The target is an RNase H type-1 domain-containing protein from Chenopodiaceae, or possibly one domain of it: MGSLRLFQAVSKGHFAARDAVFRNSPYDSASILAEASNAVMQYQLPEAQRLDSRVANIGRNPCGEADTVLQIAGSWHKRSMTGGAAWIMKDDRLQTIHGSCLQTSGVSALQMDALACLHGIKWAATHRLHNVSIYTGSRNLVELLQGSMPLDITLLWTIQEIRGQALLLNWCCVHKVSRSQFRQAQNAAIACRAGLLTPENF

The starting binder is a nanobody: QVQLQESGGGLVQPGGSLRLSCAASGSTSSIYFMGWYRQAPGKQRELVAAINTGGRISYADSVKGRFTISRDNAKNTVYLQMNSLKPEDTAVYYCTAFTASTLNEYWGQGTQVTVSS

Modelled complex:
């Protein structure tokens, strides 16, 4: 019952956006966004399951003790439309860091946070990490991944990719944390956006 | 591990110039960029200018064409030449350094720059 309604909501928004791009025709993006948002809002988790606004479980299984913590952050400069995304894992025993970053163009700070999440999950899967806690400073990203926030059409495909990649892990939870718990990723995202840090520095 | 020593702040009239300097010491081989942030009263710190080990430079839009960052590799020192200063440039300027292996950030104590007639 609930899975069918969520599938219909995602398919409707996904189809409309893809169709418009394929035809290269004008379309009412506000109408498409409204339809996608309304469809997602009709699929609601029970209130008790949504009370933890700090965590989104996006993987196959309930989250437990993490094998690794992956800090993520985005940075966006509105005037230039330039963004940076970073995903960082610290190895406290070796006092080293692992991960990478990406400089890109984008339309919002939330888009950069979502890209950091996507690339971070892909990076974790490539490194055979199975039980991953993701730390972000973005409450909006966590709420978006929970389905407790209207779906932004500019993020539809990225959110679908995040969920799809997270299902390749054993479990994956995204946590809203304080700045001290993701500061390295925040600094890396800013530096990467500015062209001062590149994947080669990792 | 990395220590930063700033100098060069002060009071200057609009249109004037100042040169800030920052010498890095300690484990400097791990630094991947150095630069300057500033913080005006009641505002968040913002990046002003930075230079990385490869010579790539970034400036805030508000200072492009007026400020110049440079590096003396022999002294592990960065400089910020600030020309055509405006009252809105008034802030505490912080030297910063960031290390690659730990992604740690290091900050100087800050130096006051005041642009006032």
């Amino acid at each position: 019952m609930g899975s069918l309604r969520l599938f219909q909501a995602v398919s409707k928004g996904h189809f409309a956006a893809r169709d418009a791009v394929f035809r290269n025709s004008p379309y009412d993006s506000a109408s498409i966004l409204a339809e996608a948002s309304n469809a997602v809002m009709q699929y609601q988790l029970p209130e008790a399951q949504r009370l933890d606004s700090r965590v989104a479980n996006i993987g196959r299984n309930p989250c437990g003790e993490a094998d690794t913590v992956l800090q993520i952050a985005g940075s966006w400069h509105k005037r230039s439309m330039t963004g940076g995304a970073a995903w960082i894992m610290k190895d406290d025993r070796l006092q080293t860091i692992h991960g990478s970053c990406l400089q890109t163009s984008g339309v919002s700070a939330l888009q950069m946070d979502a890209l950091a999440c996507l690339h971070g999950i892909k990076w974790a899967a490539t490194h055979r990490l199975h039980n991953v806690s993701i730390y972000t400073g973005s409450r909006n990203l966590v709420e978006l991944l929970q389905g407790s926030m209207p779906l932004d059409i500019t993020l539809l495909w990225t959110i679908q990719e995040i969920r799809g990649q997270a299902l390749l892990l054993n479990w994956c939870c995204v946590h809203k944390v304080s700045r001290s718990q993701f500061r390295q990723a925040q600094n890396a995202a800013i530096a990467c956006r500015a062209g001062l840090l590149t994947p080669e520095n990792f | 591990q990395v220590q930063l020593q700033e100098s060069g702040g002060g009071l200057v009239q609009p249109g004037g110039s100042l040169r800030l300097s920052c010498a890095a010491s300690g484990s400097t081989s791990s630094i991947y960029f150095m630069g300057w942030y500033r913080q005006a009263p009641g505002k968040q710190r913002e990046l002003v200018a930075a230079i990385n080990t490869g010579g790539r430079i970034s400036y805030a839009d508000s200072v492009k064409g007026r400020f110049t960052i440079s590096r003396d590799n022999a002294k592990n020192t960065v400089y910020l030449q600030m020309n055509s200063l405006k009252p809105e440039d008034t802030a505490v300027y912080y030297c910063t350094a960031f290390t690659a292996s730990t992604l740690n950030e290091y900050w100087g104590q800050g130096t006051q720059v005041t642009v006032s007639s």

The site centres on a target helix bearing Asn187 and Ala191 and the loop that follows, bearing Leu196, Leu197 and Phe202. The binder's CDR1 and CDR2 loops lie around target Leu196 and Leu197, while CDR3 meets the helix and reaches target Ile88 and Ile97 on nearby strands. Binder Asp61, in the framework, forms a salt bridge with target Arg79. Numbering is sequential along each chain and follows no antibody scheme.

Every structure here, and every gain, loss or tie, is a computed estimate rather than a measurement. Each mutant of the binder is compared with its parent, the best design so far, and replaces it only by improving on it.

What does p.Ser58Trp do in CDR2?

Prediction: The modelled interface deteriorates sharply. Binder Ser58 rests against target Leu196, and tryptophan may be too bulky there, though the mutant has no reliable placement to show this.

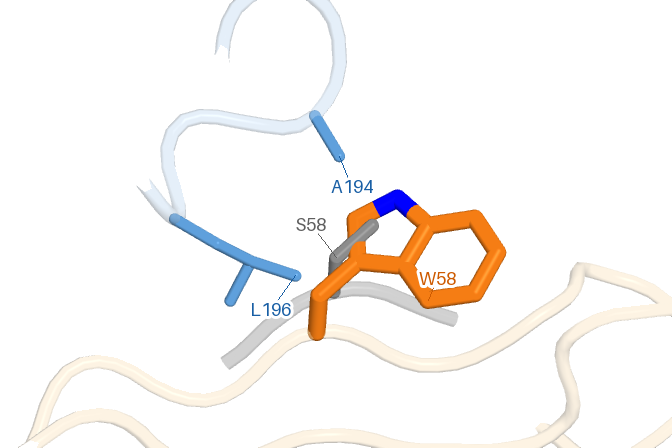
The p.Ser58Trp substitution, old side chain gray and new orange, with target Ala194 and Leu196 in blue. Here and below, any dashes link polar atoms that lie close in one sampled model; the text goes by what most predictions agree on, which may be fewer bonds.

What about p.Ser58Phe together with p.Leu103His in CDR3?

Prediction: The modelled interface holds level, and the parent stays. Binder Phe58 keeps target Leu196 and adds Ala194. Binder His103 keeps target Phe202 but trades Ile88 and Ile97 for Thr96 and a backbone hydrogen bond to Gln184. Gains and losses may cancel.

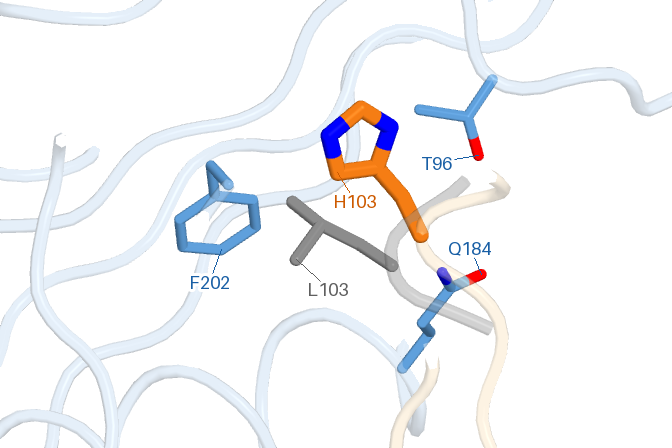
The p.Leu103His substitution with target Thr96, Gln184 and Phe202, the parent laid onto the new pose.

How does p.Leu103Asn fare alone?

Prediction: There is a large deterioration, and no dependable pose emerges. Binder Leu103 sits among target Ile88, Ile97 and Phe202, a hydrophobic patch that a small polar amide probably covers poorly.

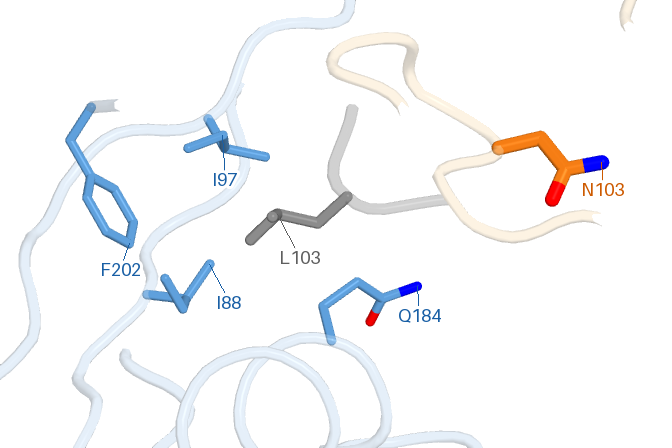
The p.Leu103Asn mutant laid onto the parent's pose, with target Ile88, Ile97, Gln184 and Phe202.

What follows from p.Ala50Ile in CDR2?

Prediction: The modelled interface deteriorates greatly. Binder Ala50 only grazes target Leu196, which might suggest a gap to fill. Yet the mutant cannot be placed with confidence, so there may be too little room for a branched side chain.

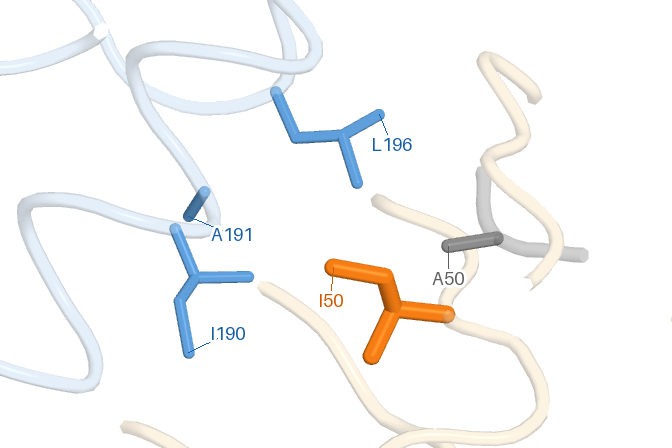
The p.Ala50Ile substitution with target Ile190, Ala191 and Leu196.

What happens when p.Ser58Thr is paired with p.Asn104Ser?

Prediction: The modelled interface deteriorates, and the pose becomes uncertain. In the parent, Ser58 meets target Leu196, while Asn104 just brushes target Gln184. Threonine's extra methyl may fit awkwardly, but either substitution could be responsible.

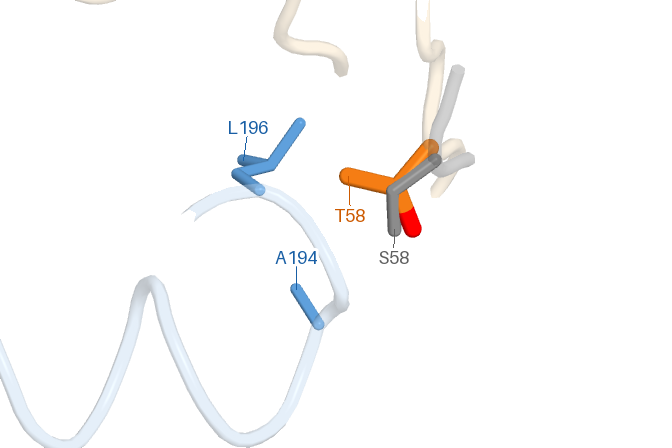
The p.Ser58Thr substitution with target Ala194 and Leu196.

How do p.Arg56Tyr, p.Thr102Tyr and p.Glu105Thr act together?

Prediction: They bring a severe deterioration, with no trustworthy pose. Binder Arg56 lies against target Gly195, and binder Glu105 has a salt bridge to target Arg183 and a hydrogen bond to Asn187. Binder Thr102 skims target Gln95, Ile97 and Gln184. Lost contacts and crowding by the rings are both plausible causes.

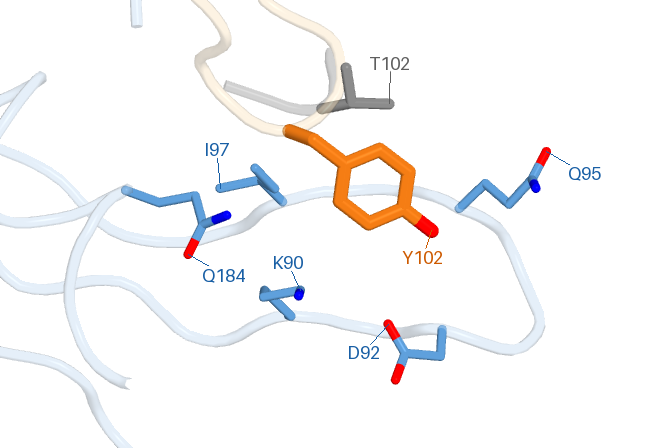
The p.Thr102Tyr substitution with target Lys90, Asp92, Gln95, Ile97 and Gln184.

What comes of p.Phe33Tyr in CDR1 with p.Gly54Glu in CDR2?

Prediction: The modelled interface improves, and this mutant becomes the parent. Binder Tyr33 keeps target Ala191 and also reaches Leu196. Binder Glu54 brushes target Asn201, where glycine has no steady contact. These additions may outweigh what is lost, including binder Asp61's salt bridge, but neither substitution can be credited alone.

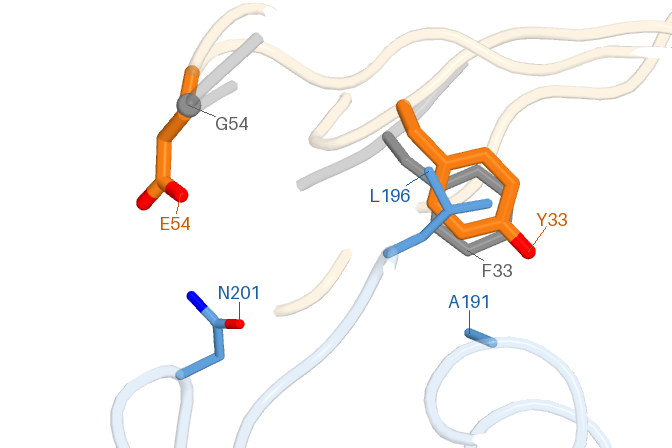
The p.Phe33Tyr and p.Gly54Glu substitutions with target Ala191, Leu196 and Asn201.

Next door in CDR1, what does p.Tyr32Gln do?

Prediction: Little changes overall, so the parent is kept. Like the tyrosine, binder Gln32 lies against target Leu197 and Asn201 and hydrogen-bonds to the latter. Although contacts shift elsewhere, the ring itself seems dispensable.

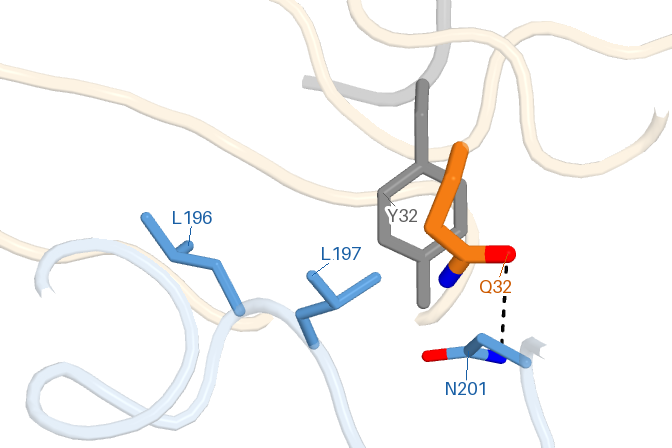
The p.Tyr32Gln substitution with target Leu196, Leu197 and Asn201.

And the combination of p.Tyr32Trp, p.Asn52Ile and p.Leu103Gln?

Prediction: The modelled interface deteriorates steeply, leaving no credible placement. Isoleucine's side chain cannot reproduce binder Asn52's hydrogen bond to the backbone of target Leu196. Glutamine brings an amide to the hydrophobic patch, and tryptophan adds bulk beside target Leu197. Any of these could contribute.

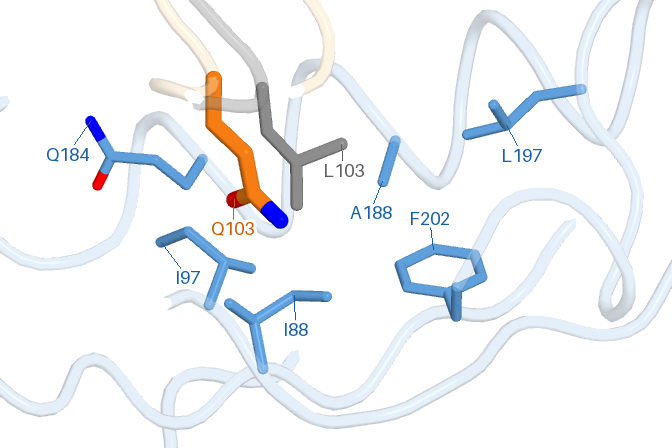
The p.Leu103Gln substitution, laid onto the parent's pose, with target Ile88, Ile97, Gln184, Ala188, Leu197 and Phe202.

What is the effect of p.Glu105Asn in CDR3?

Prediction: The modelled interface improves greatly, and the substitution is carried forward. In this parent, Glu105 no longer has its salt bridge and only grazes target Asn187, as does the new asparagine. Elsewhere, binder Ser58 gains target Ala194 and binder Asp61 regains target Arg79, while binder Tyr33 loses target Ala191. Removing an unpaired charge may help, but the local contacts do not explain so large a gain.

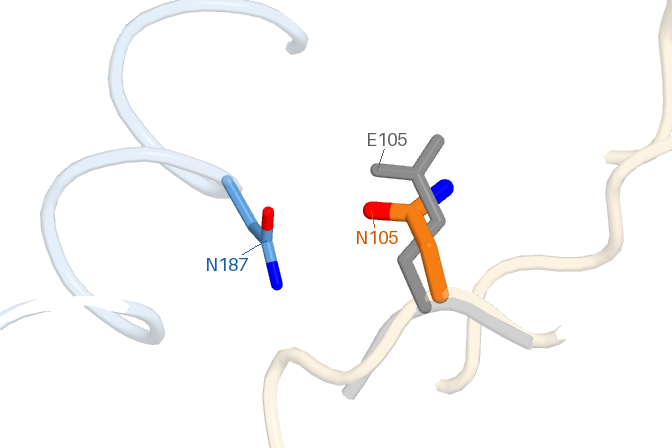
The p.Glu105Asn substitution with target Asn187.

How does this parent respond to p.Leu103Asn with p.Asn105Thr?

Prediction: Its modelled interface deteriorates heavily. The binder adopts a different pose, with its Asn103 against target Leu115 and its Thr105 faintly touching target Thr104 through Val107 and Gln111. Given the earlier result for p.Leu103Asn alone, losing the hydrophobic anchor is a likely cause.

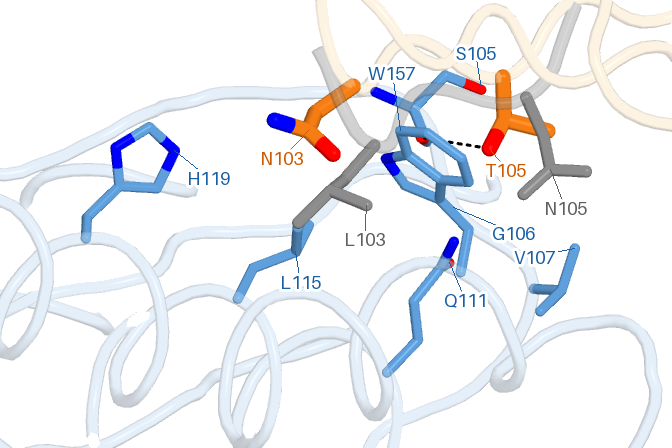
The p.Leu103Asn and p.Asn105Thr substitutions, the parent laid onto the new pose, with target Ser105, Gly106, Val107, Gln111, Leu115, His119 and Trp157.

What do the adjacent substitutions p.Leu103Tyr and p.Asn104Tyr produce?

Prediction: A large deterioration results. Binder Tyr103 keeps most of leucine's contacts, exchanging target Ala188 for Leu197. Binder Tyr104, however, loses asparagine's hydrogen bond to target Gln184 and scarcely reaches Asn187. Suspicion falls on position 104, though it is not tested alone.

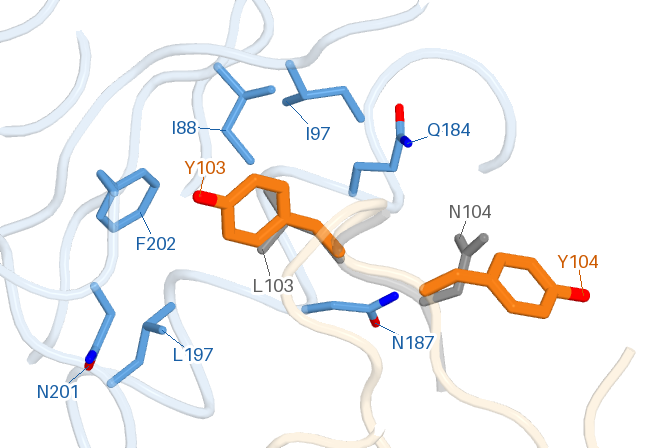
The p.Leu103Tyr and p.Asn104Tyr substitutions with target Ile88, Ile97, Gln184, Asn187, Leu197, Asn201 and Phe202.

Where does p.Tyr32Asp with p.Asn104Leu lead?

Prediction: The modelled interface deteriorates. Binder Asp32 loses target Leu197 and the hydrogen bond to Asn201. Binder Leu104 touches target Gln184 without hydrogen-bonding to it, and binder Ser58 loses its bond to the backbone of target Ala194. The thinner polar network may account for the decline.

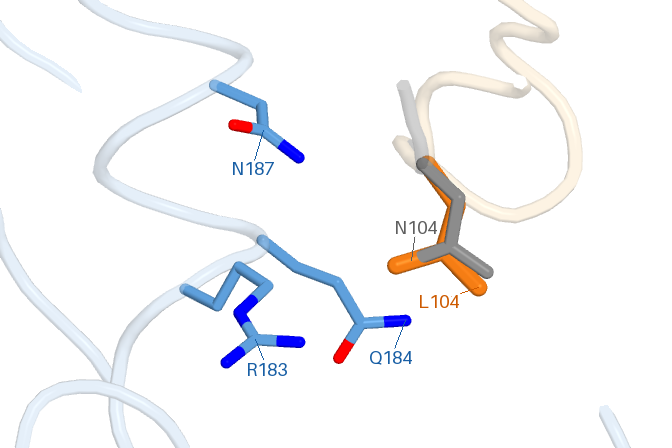
The p.Asn104Leu substitution with target Arg183, Gln184 and Asn187.

What should we expect from p.Tyr33Ile with p.Asn105Tyr?

Prediction: The modelled interface is about as good as before, and neither substitution is kept. Binder Ile33 still meets target Leu196, suggesting that an aliphatic side chain can serve there. Binder Tyr105 settles against target Asn187, perhaps offsetting contacts lost by binder Ala50 and Asp61.

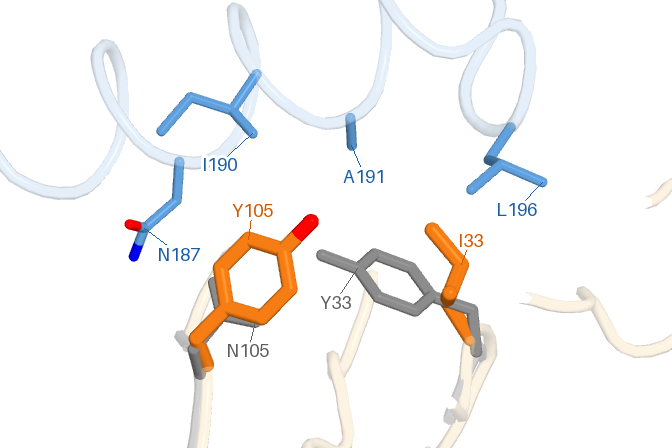
The p.Tyr33Ile and p.Asn105Tyr substitutions with target Asn187, Ile190, Ala191 and Leu196.

How about p.Tyr33Glu with p.Leu103Thr?

Prediction: The modelled interface deteriorates drastically, and no convincing pose remains. Glutamate would put a charge beside target Leu196, and threonine offers the hydrophobic patch less nonpolar surface than leucine. Either could be costly.

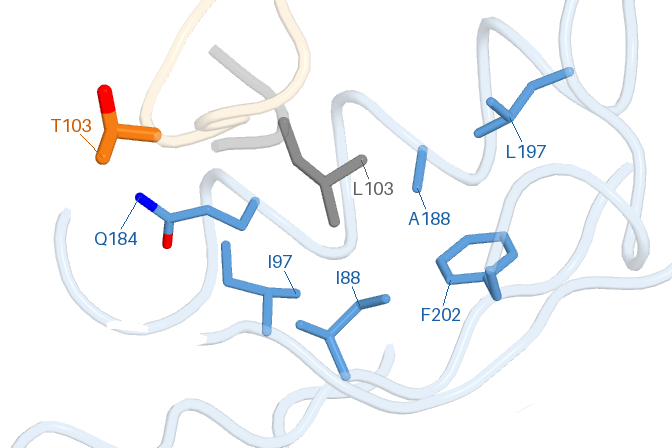
The p.Leu103Thr substitution, laid onto the parent's pose, with target Ile88, Ile97, Gln184, Ala188, Leu197 and Phe202.

What happens with p.Tyr32Asn, p.Ala100Ile and p.Leu103Tyr?

Prediction: The modelled interface improves, and all three are kept. Binder Asn32 gives up target Leu197 and Asn201 for a hydrogen bond to the backbone of Leu196. Binder Ile100 reaches target Phe202, where alanine has no steady contact. Binder Tyr103 loses target Ala188 but retains the hydrophobic patch, Gln184 and a backbone hydrogen bond to Asn187. Credit cannot be divided, but tyrosine appears acceptable at 103, which strengthens the suspicion against p.Asn104Tyr.

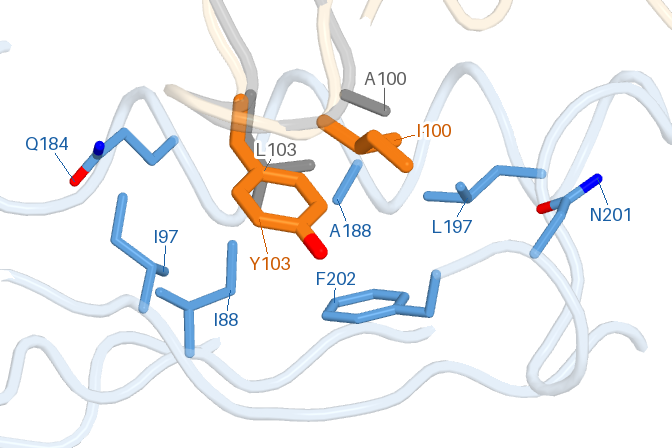
The p.Leu103Tyr and p.Ala100Ile substitutions with target Ile88, Ile97, Gln184, Ala188, Leu197, Asn201 and Phe202.

This mutant is the best design overall, with a confidently modelled interface far improved over the start. It carries p.Tyr32Asn, p.Phe33Tyr, p.Gly54Glu, p.Ala100Ile, p.Leu103Tyr and p.Glu105Asn.

Its sequence is: QVQLQESGGGLVQPGGSLRLSCAASGSTSSINYMGWYRQAPGKQRELVAAINTEGRISYADSVKGRFTISRDNAKNTVYLQMNSLKPEDTAVYYCTAFTISTYNNYWGQGTQVTVSS

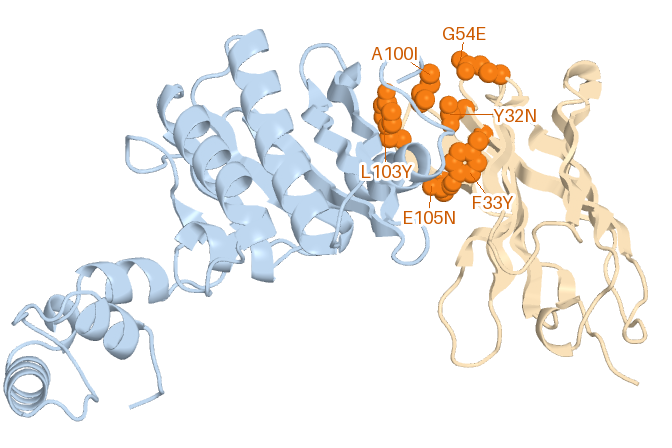
The final complex, target pale blue and binder pale orange, with side chains that differ from the start as orange spheres.

What, then, does this target want from a binder? The predictions favor nonpolar cover in two places. Over target Ile88, Ile97 and Phe202, they favor leucine or tyrosine at binder position 103, with Ile100 alongside in the best design. Every mutant with asparagine, glutamine or threonine at 103 fares far worse, though only asparagine is tested alone. Around target Ala191 and Leu196, they favor an aromatic or aliphatic side chain at binder 33, with Ala50 and Ser58 left in place. Isoleucine at 50 and tryptophan at 58 are best avoided, although phenylalanine at 58 is tolerated in one pairing.

Around these patches, the predictions favor neutral polar side chains on the binder: asparagines at 32 and 52 to hydrogen-bond with the backbone of target Leu196, and asparagine retained at 104, though this evidence comes from combined substitutions. At binder 105, asparagine in place of an unpaired glutamate gives the clearest predicted gain from a single substitution.